Client: The target is the phosphate-specific transport system accessory protein PhoU, from Pseudomonadota.

Target sequence: MENGDHILQSYDQELEEIRSKALEMGGLVEKQVSNALQAVLERDVELGEHVASSDADINELEVEIDEECASIIARRQPAAGDLRLLLSIIKITTDLERIGDEAEQIGLYASQLGNHVSNQGMSAQLRHLGELAHSLLKLALDAFARMDDEQAMDVAKKSRRVSREFDDLSRILITHMMDDTRNIKNALRVIWCARAFERIGNHSTNICEFVIYRVKGKDIRHTSLKKIRKKLYPETLKDKKSDDE

Starting binder: MKNVEARILKVPNSRGTRYYVFLVDVDDDDIPIIAVVIYGDEEISVEDVLEEARRLKREYENR

Here is the predicted structure of the unmutated complex.
């Protein structure tokens, strides 16, 4: 029965397998973000085109994870902690897919950027923003793998740095556009890359918020986690026009 | 009896759209209690998903 042929899967094995698939998806998305950053910073058109067109394995994993989560919910009727885990995985894979989409966009913009003087002036700030976003993703995935709510909280607090660095870079790029209108097209592409990195950081923070909620459950009423709780649950169709609570 | 509300999570992907309808305990940090899954496509309206959410809440409240 349980001699390793896997004809019968225990409920615990199903939950562990779905976590493992979510982590595998995370690794693929992390690699895409790394490649997107390299492409834009090194002006690597071929790598940019590769990133812009490479999501088949990520997409397949997303579908598999969603199908298995739905199957477990339907067959097992999970309660409390296990339901939180499954819903968190669904939300985490949604954020991972969106991170993958942002990486694809950065790849596209990298392939479109020319050899432009403003790129040299902005490379340090764009590098720092992209490295921060990539670091937040790596740390968020590690916190998810370890179910480490303290690390997840530390990562979640860093989201303000991502937004601040995006704002700083945007102001500089706007000044470059005003100095020479010939720079507008490429400066916009750099702003769009920076915005995509900011969104990657924000989605990584969402992943951390799901880890915190999964671990803490009932004990988050006394902290900024109430704000995080609002982010973890989607708007209901009953409430989509409403500001009630 | 818990103070519950229904929530809907819409998950679109390349195969289609899935809806998760679940109840949360609003007095306990919106902890999820029970969930059902609805496949969504052009044949399933938003109204059908909303009715399932109301049904799930009613069934819970009648326990």
């Amino acid at each position: 029965m349980e001699n390793g042929d896997h004809i019968l899967q225990s409920y615990d094995q199903e939950l562990e397998e779905i976590r493992s698939k979510a982590l595998e998806m995370g690794g693929l998305v992390e690699k895409q973000v790394s490649n997107a950053l390299q492409a834009v910073l090194e002006r690597d058109v071929e790598l940019g085109e590769h990133v812009a067109s490479s999501d088949a394995d990520i997409n397949e994993l997303e579908v598999e994870i969603d199908e298995e989560c739905a199957s477990i919910i339907a067959r097992r009727q999970p309660a409390a902690g296990d339901l939180r885990l499954l819903l968190s995985i669904i939300k985490i894979t949604t954020d991972l897919e969106r991170i993958g989409d942002e990486a694809e966009q950065i790849g596209l913009y990298a392939s479109q950027l020319g050899n432009h003087v403003s790129n040299q002036g902005m490379s340090a700030q764009l590098r720092h923003l992209g490295e921060l976003a990539h670091s937040l993703l790596k740390l968020a995935l590690d916190a998810f793998a370890r179910m480490d709510d303290e690390q997840a909280m530390d990562v979640a607090k860093k989201s303000r740095r991502v937004s601040r660095e995006f704002d700083d870079l945007s102001r500089i790029l706007i000044t470059h556009m005003m100095d020479d209108t010939r720079n507008i097209k490429n400066a916009l592409r750099v702003i769009w890359c920076a915005r995509a990195f900011e969104r990657i950081g924000n989605h990584s923070t969402n992943i951390c918020e799901f880890v915190i909620y999964r671990v803490k459950g009932k004990d988050i009423r006394h902290t900024s986690l109430k704000k995080i709780r609002k982010k973890l649950y989607p708007e209901t169709l009953k409430d989509k026009k409403s500001d009630d609570e | 009896m818990k103070n519950v509300e229904a929530r809907i999570l819409k998950v679109p992907n390349s195969r289609g759209t899935r809806y998760y309808v679940f109840l949360v305990d609003v007095d306990d940090d919106d902890i999820p209690i029970i969930a059902v899954v609805i496949y969504g496509d052009e044949e399933i309206s938003v109204e059908d998903v909303l009715e399932e959410a109301r049904r799930l809440k009613r069934e819970y409240e009648n326990r």

Consultant: Every structure and binding effect discussed here is computed, not measured.

Client: What does Ile31Glu do in the binder's third strand?

Consultant: It is predicted to boost binding and becomes the incumbent. Isoleucine rests against the target's Arg84 and Lys218, whereas glutamate forms a salt bridge with Arg84. An acid probably suits this positively charged patch better than a hydrocarbon does.

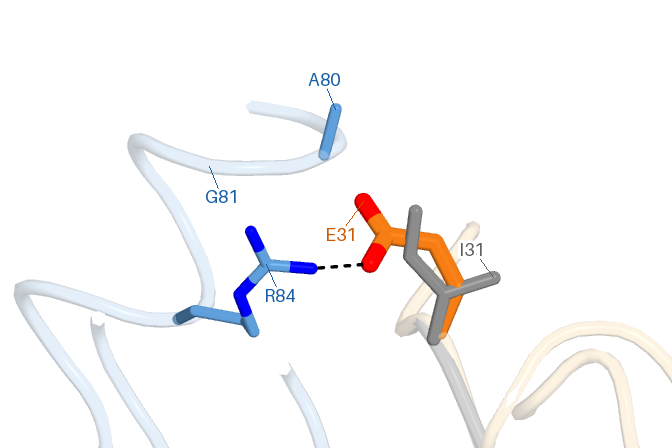
Ile31Glu near target Ala80, Gly81 and Arg84, with the old side chain gray, the new one orange and target residues blue. Dashes in these pictures mark polar contacts in a single prediction; some don't hold up in repeat predictions, and the text doesn't count them.

Client: And Arg15Lys, in a binder loop?

Consultant: It ranks about level, so the incumbent stays. Both side chains lie against the target's Val63 and form a salt bridge with Glu67, suggesting that either long, positive residue serves.

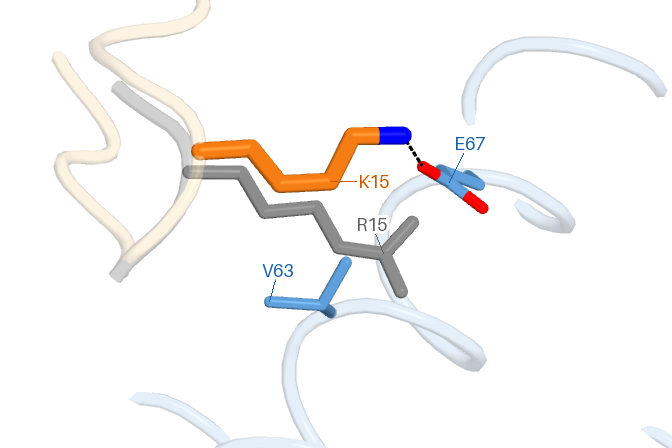
Arg15Lys with target Val63 and Glu67.

Client: What about Phe22Tyr in the second strand?

Consultant: This variant outperforms the incumbent in silico and replaces it. The ring stays against the target's Leu87, and the added hydroxyl hydrogen-bonds to Asp219. The pose also shifts, and the backbone of binder Asp30 gains a hydrogen bond to target Tyr213, so the benefit may extend beyond the hydroxyl itself.

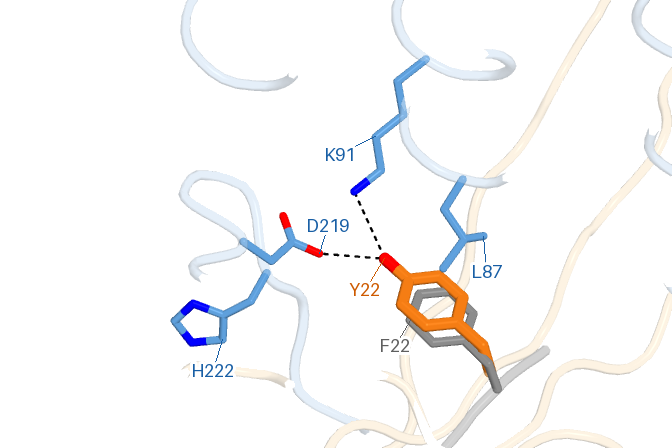
Phe22Tyr with target Leu87, Lys91, Asp219 and His222.

Client: How does Tyr20His fare on the same strand?

Consultant: It ranks far lower. Tyrosine hydrogen-bonds to both the side chain and backbone of target Asp66 while covering Ala70, Ile73 and Ile90. Histidine loses the backbone bond and the Ile73 contact. The pose moves, and binder Pro32 loses its backbone hydrogen bond to target Ala80. The smaller ring seems unable to span this site.

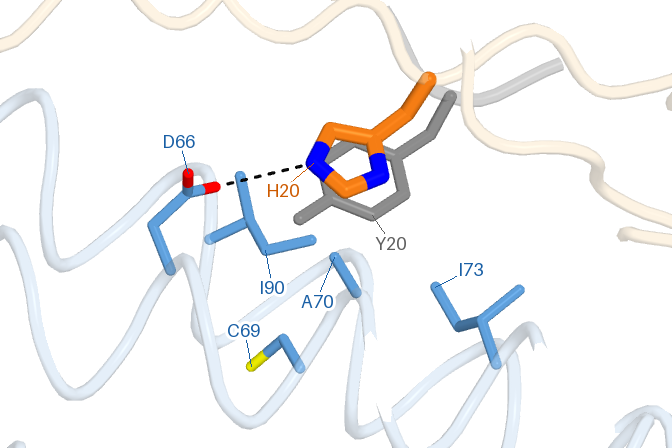
Tyr20His with target Asp66, Ala70, Ile73 and Ile90.

Client: And Arg7Leu in the first strand?

Consultant: The substitution is predicted to diminish binding. In the incumbent, arginine forms a salt bridge with target Asp219, but leucine finds no lasting partner. As the pose shifts, binder Glu31 and Pro32 also lose contacts with target Ala80. The charge pair may help hold the binder's orientation.

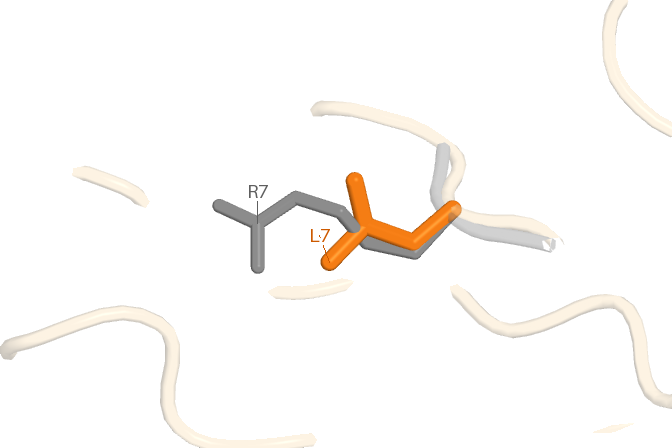
Arg7Leu, with the old binder laid onto the new pose and no target residue close enough to draw.

Client: What happens with Asn13Phe in the loop?

Consultant: It is inferior by the score. Asparagine only grazes the target's Glu62 and Asp66, and phenylalanine merely brushes those and Val63. The pose shifts, and binder Arg18 gains a hydrogen bond to the Asp66 backbone. A large nonpolar ring is probably a poor match for these acidic neighbours.

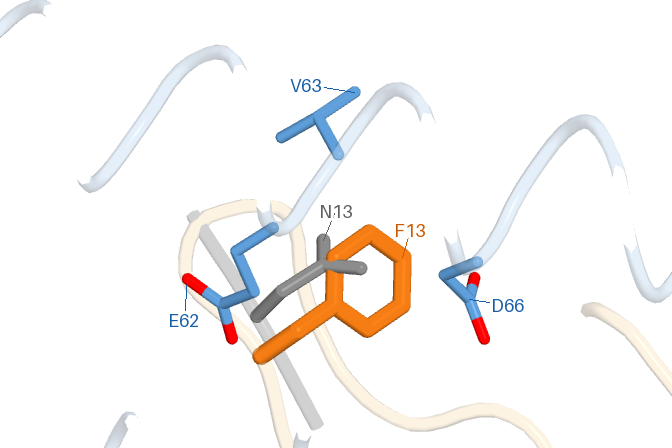
Asn13Phe with target Glu62, Val63 and Asp66.

Client: How about Val37Met in the third strand?

Consultant: It underperforms by a wide margin in silico. Valine nestles against the target's Ala70 and Ile73, while methionine keeps only Ala70, and the pose changes. Both are hydrophobic, so shape likely matters: a short, branched side chain appears to fit where a long, flexible one does not.

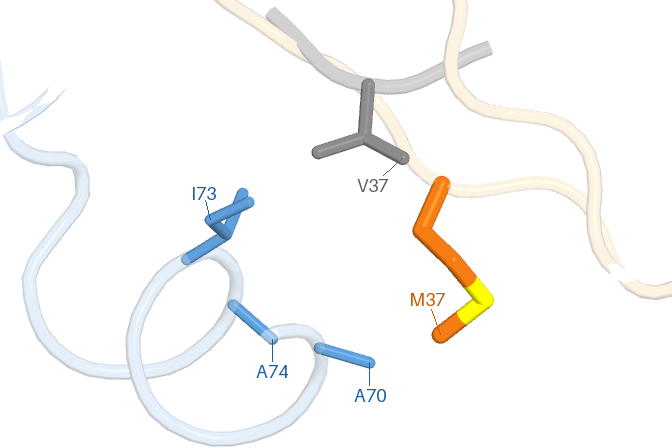
Val37Met with target Ala70, Ile73 and Ala74.

Client: And Pro12Arg in the first strand?

Consultant: It ranks higher and is carried forward. Proline skims the target's Glu62 and Arg98, and arginine skims only Glu62, so direct contacts do not explain the gain. The pose shifts, perhaps because removing proline frees the backbone.

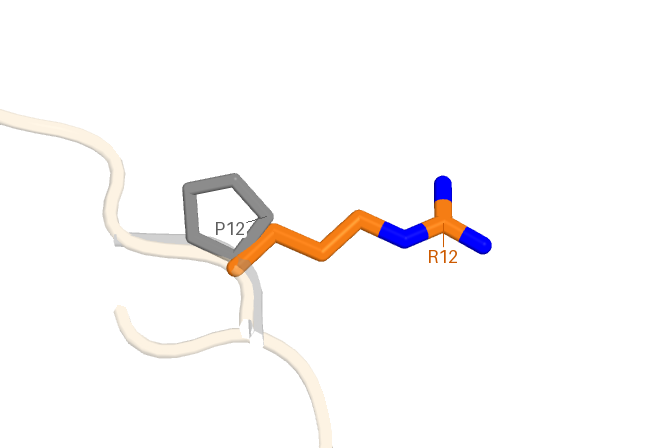
Pro12Arg, with the old binder laid onto the new pose and no target residue within drawing range.

Client: What about Leu9Gln in that strand, together with Asn13Arg?

Consultant: The pair is predicted to diminish binding sharply. Leucine sits against the target's Ile90 and Lys91, which glutamine scarcely reaches. In the current incumbent, Asn13 contacts target Val63 and hydrogen-bonds to Asp66, whereas arginine holds no stable contact. Binder Arg18 and Asp29 gain contacts, apparently without compensating. Either substitution, or both, could be responsible.

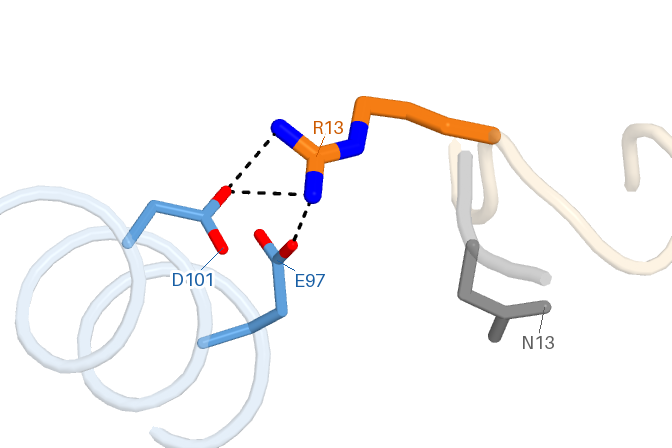
Asn13Arg with target Glu97 and Asp101.

Client: How does Arg15Lys do on the current incumbent?

Consultant: Predicted binding is essentially unchanged, and arginine stays. Lysine keeps the contact with target Val63 but this time lacks the salt bridge to Glu67, which suggests that the bridge contributes little.

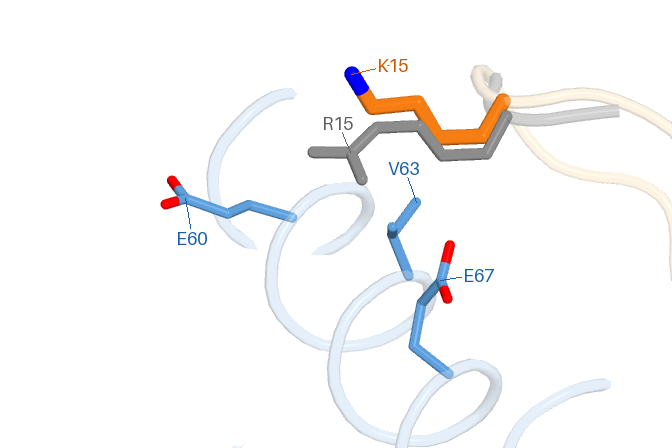
Arg15Lys with target Glu60, Val63 and Glu67.

Client: And Ala35Leu in the third strand?

Consultant: This variant ranks lower. Alanine touches only the target's Leu83, while leucine also reaches Ile73 and Leu87, and binder Arg18 gains a bond to the backbone of target Asp66. However, binder Pro32 loses its backbone bond to target Ala80. The extra bulk may prop the strand away, costing more than the added packing returns.

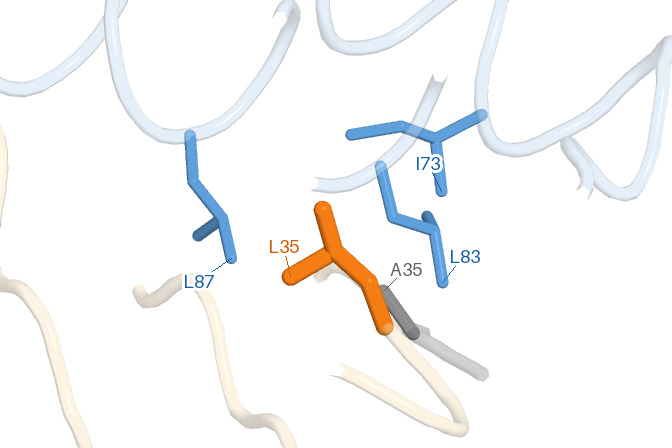
Ala35Leu with target Ile73, Leu83 and Leu87.

Client: What does Asn13Ala do?

Consultant: It underperforms in silico. Alanine gives up the hydrogen bond to target Asp66 and the contact with Val63. Binder Arg15 loses Val63 too, although Arg18 again bonds to the Asp66 backbone. Taken with the phenylalanine result, this suggests that a compact polar side chain suits position 13.

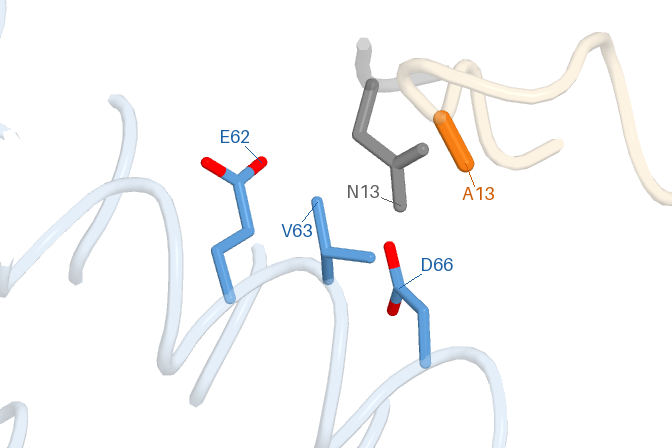
Asn13Ala with target Glu62, Val63 and Asp66.

Client: And Pro32Gln in the third strand?

Consultant: By the score, it is inferior. Proline lies against the target's Leu83, Arg84 and Leu87, and its backbone hydrogen-bonds to Ala80. Glutamine only leans on Ala80. The shifted pose adds some packing elsewhere, but binder Glu31 loses its salt bridge and Asn13 its hydrogen bond. Proline's rigid, nonpolar ring probably seats this stretch.

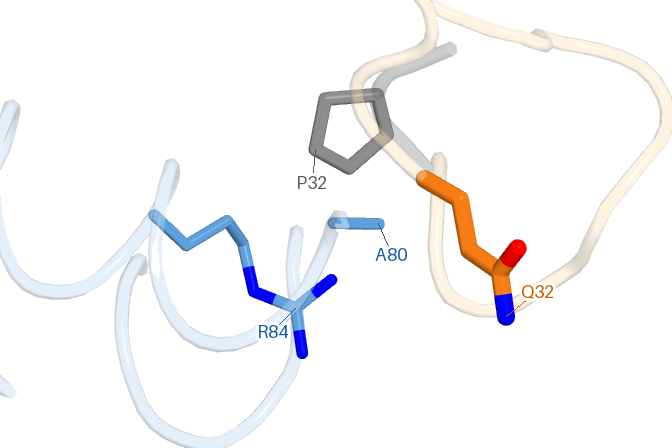
Pro32Gln with target Ala80 and Arg84.

Client: What about Ile34Arg in that strand, with Leu50Gln in the helix?

Consultant: Together they are predicted to boost binding, and both enter the incumbent. Isoleucine grazes the target's Leu83, arginine grazes Leu83 and Pro78, and neither residue at binder position 50 holds a contact with the target. These contacts leave the gain unexplained, and neither substitution can be credited alone.

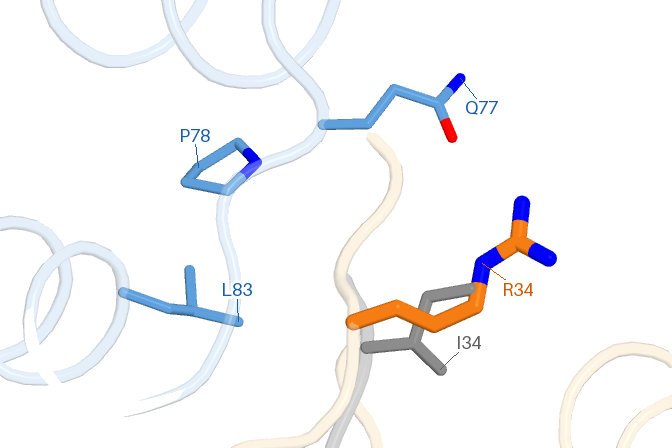
Ile34Arg with target Gln77, Pro78 and Leu83.

Client: And Arg55Gln, also in the helix?

Consultant: It ranks about the same and is not kept. Neither side chain engages the target consistently, which may explain the tolerance. Binder Arg18 picks up a contact with target Ala70, to no evident benefit.

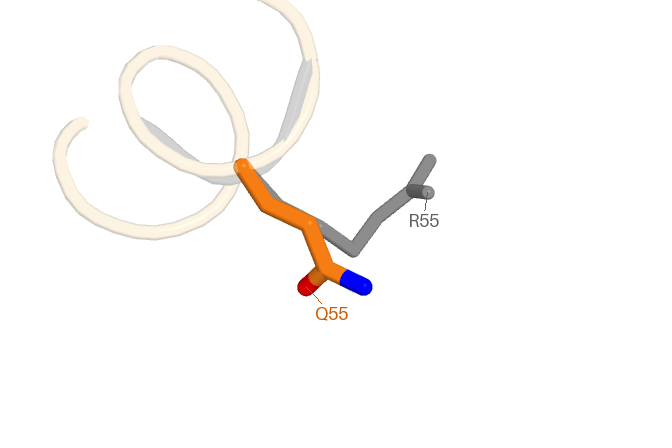
Arg55Gln, with no target residue near enough to draw.

Client: How about the loop substitutions Asp29Gly and Ile44Leu together?

Consultant: They tie with the incumbent in silico, so it stands. Binder position 29 hydrogen-bonds to target Arg84 through its backbone, which glycine can do as well. Position 44 makes no sustained contact with either side chain.

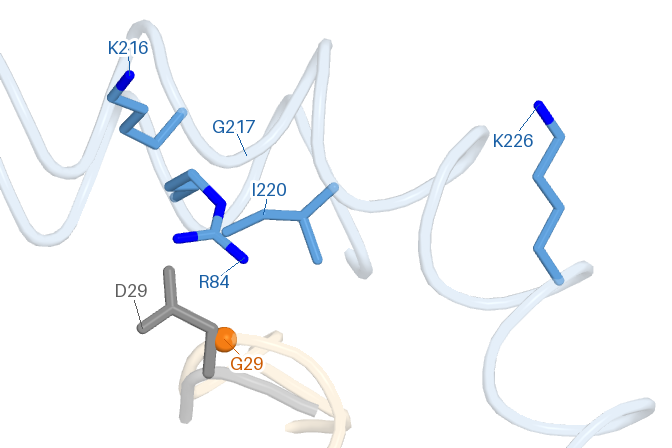
Asp29Gly with target Arg84, Lys216 and Gly217.

Client: Which design is best overall?

Consultant: The one carrying Pro12Arg, Phe22Tyr, Ile31Glu, Ile34Arg and Leu50Gln. It ranks far higher than the start, and its interface is predicted with confidence.

Final binder: MKNVEARILKVRNSRGTRYYVYLVDVDDDDEPIRAVVIYGDEEISVEDVQEEARRLKREYENR

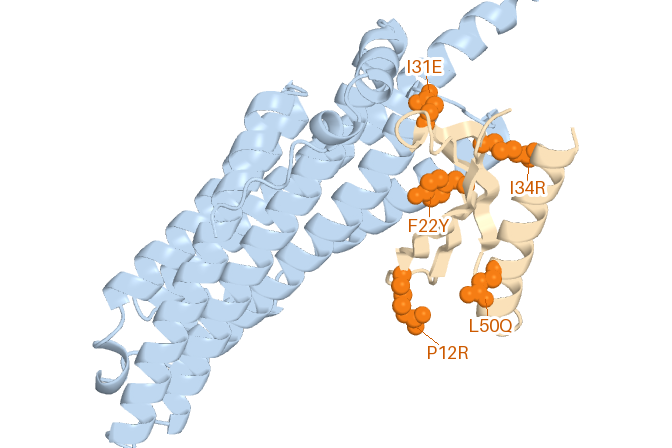
The whole final complex, with the target pale blue, the binder pale orange and side chains that differ from the start as orange spheres.

Client: What does this target want from a binder?

Consultant: The predictions favor strands that fit closely over the target's hydrophobic Ala70, Ile73, Leu83, Leu87 and Ile90. On the binder, that means tyrosine at 20 to combine packing with hydrogen bonds to target Asp66, compact valine at 37, small alanine at 35, proline at 32 and probably leucine at 9.

Around that core they favor matched polar groups: glutamate at 31 for target Arg84, asparagine at 13 for Asp66, and arginine or lysine at 15. Tyrosine at 22 is preferred to phenylalanine, with its hydroxyl reaching target Lys91 in the final model. Arginine is preferred to proline at 12 and to leucine at 7, though neither arginine holds a firm contact in that model.

They disfavor longer side chains at 35 and 37, a smaller ring at 20, nonpolar replacements at 13, and changes that break the backbone hydrogen bond between binder Pro32 and target Ala80.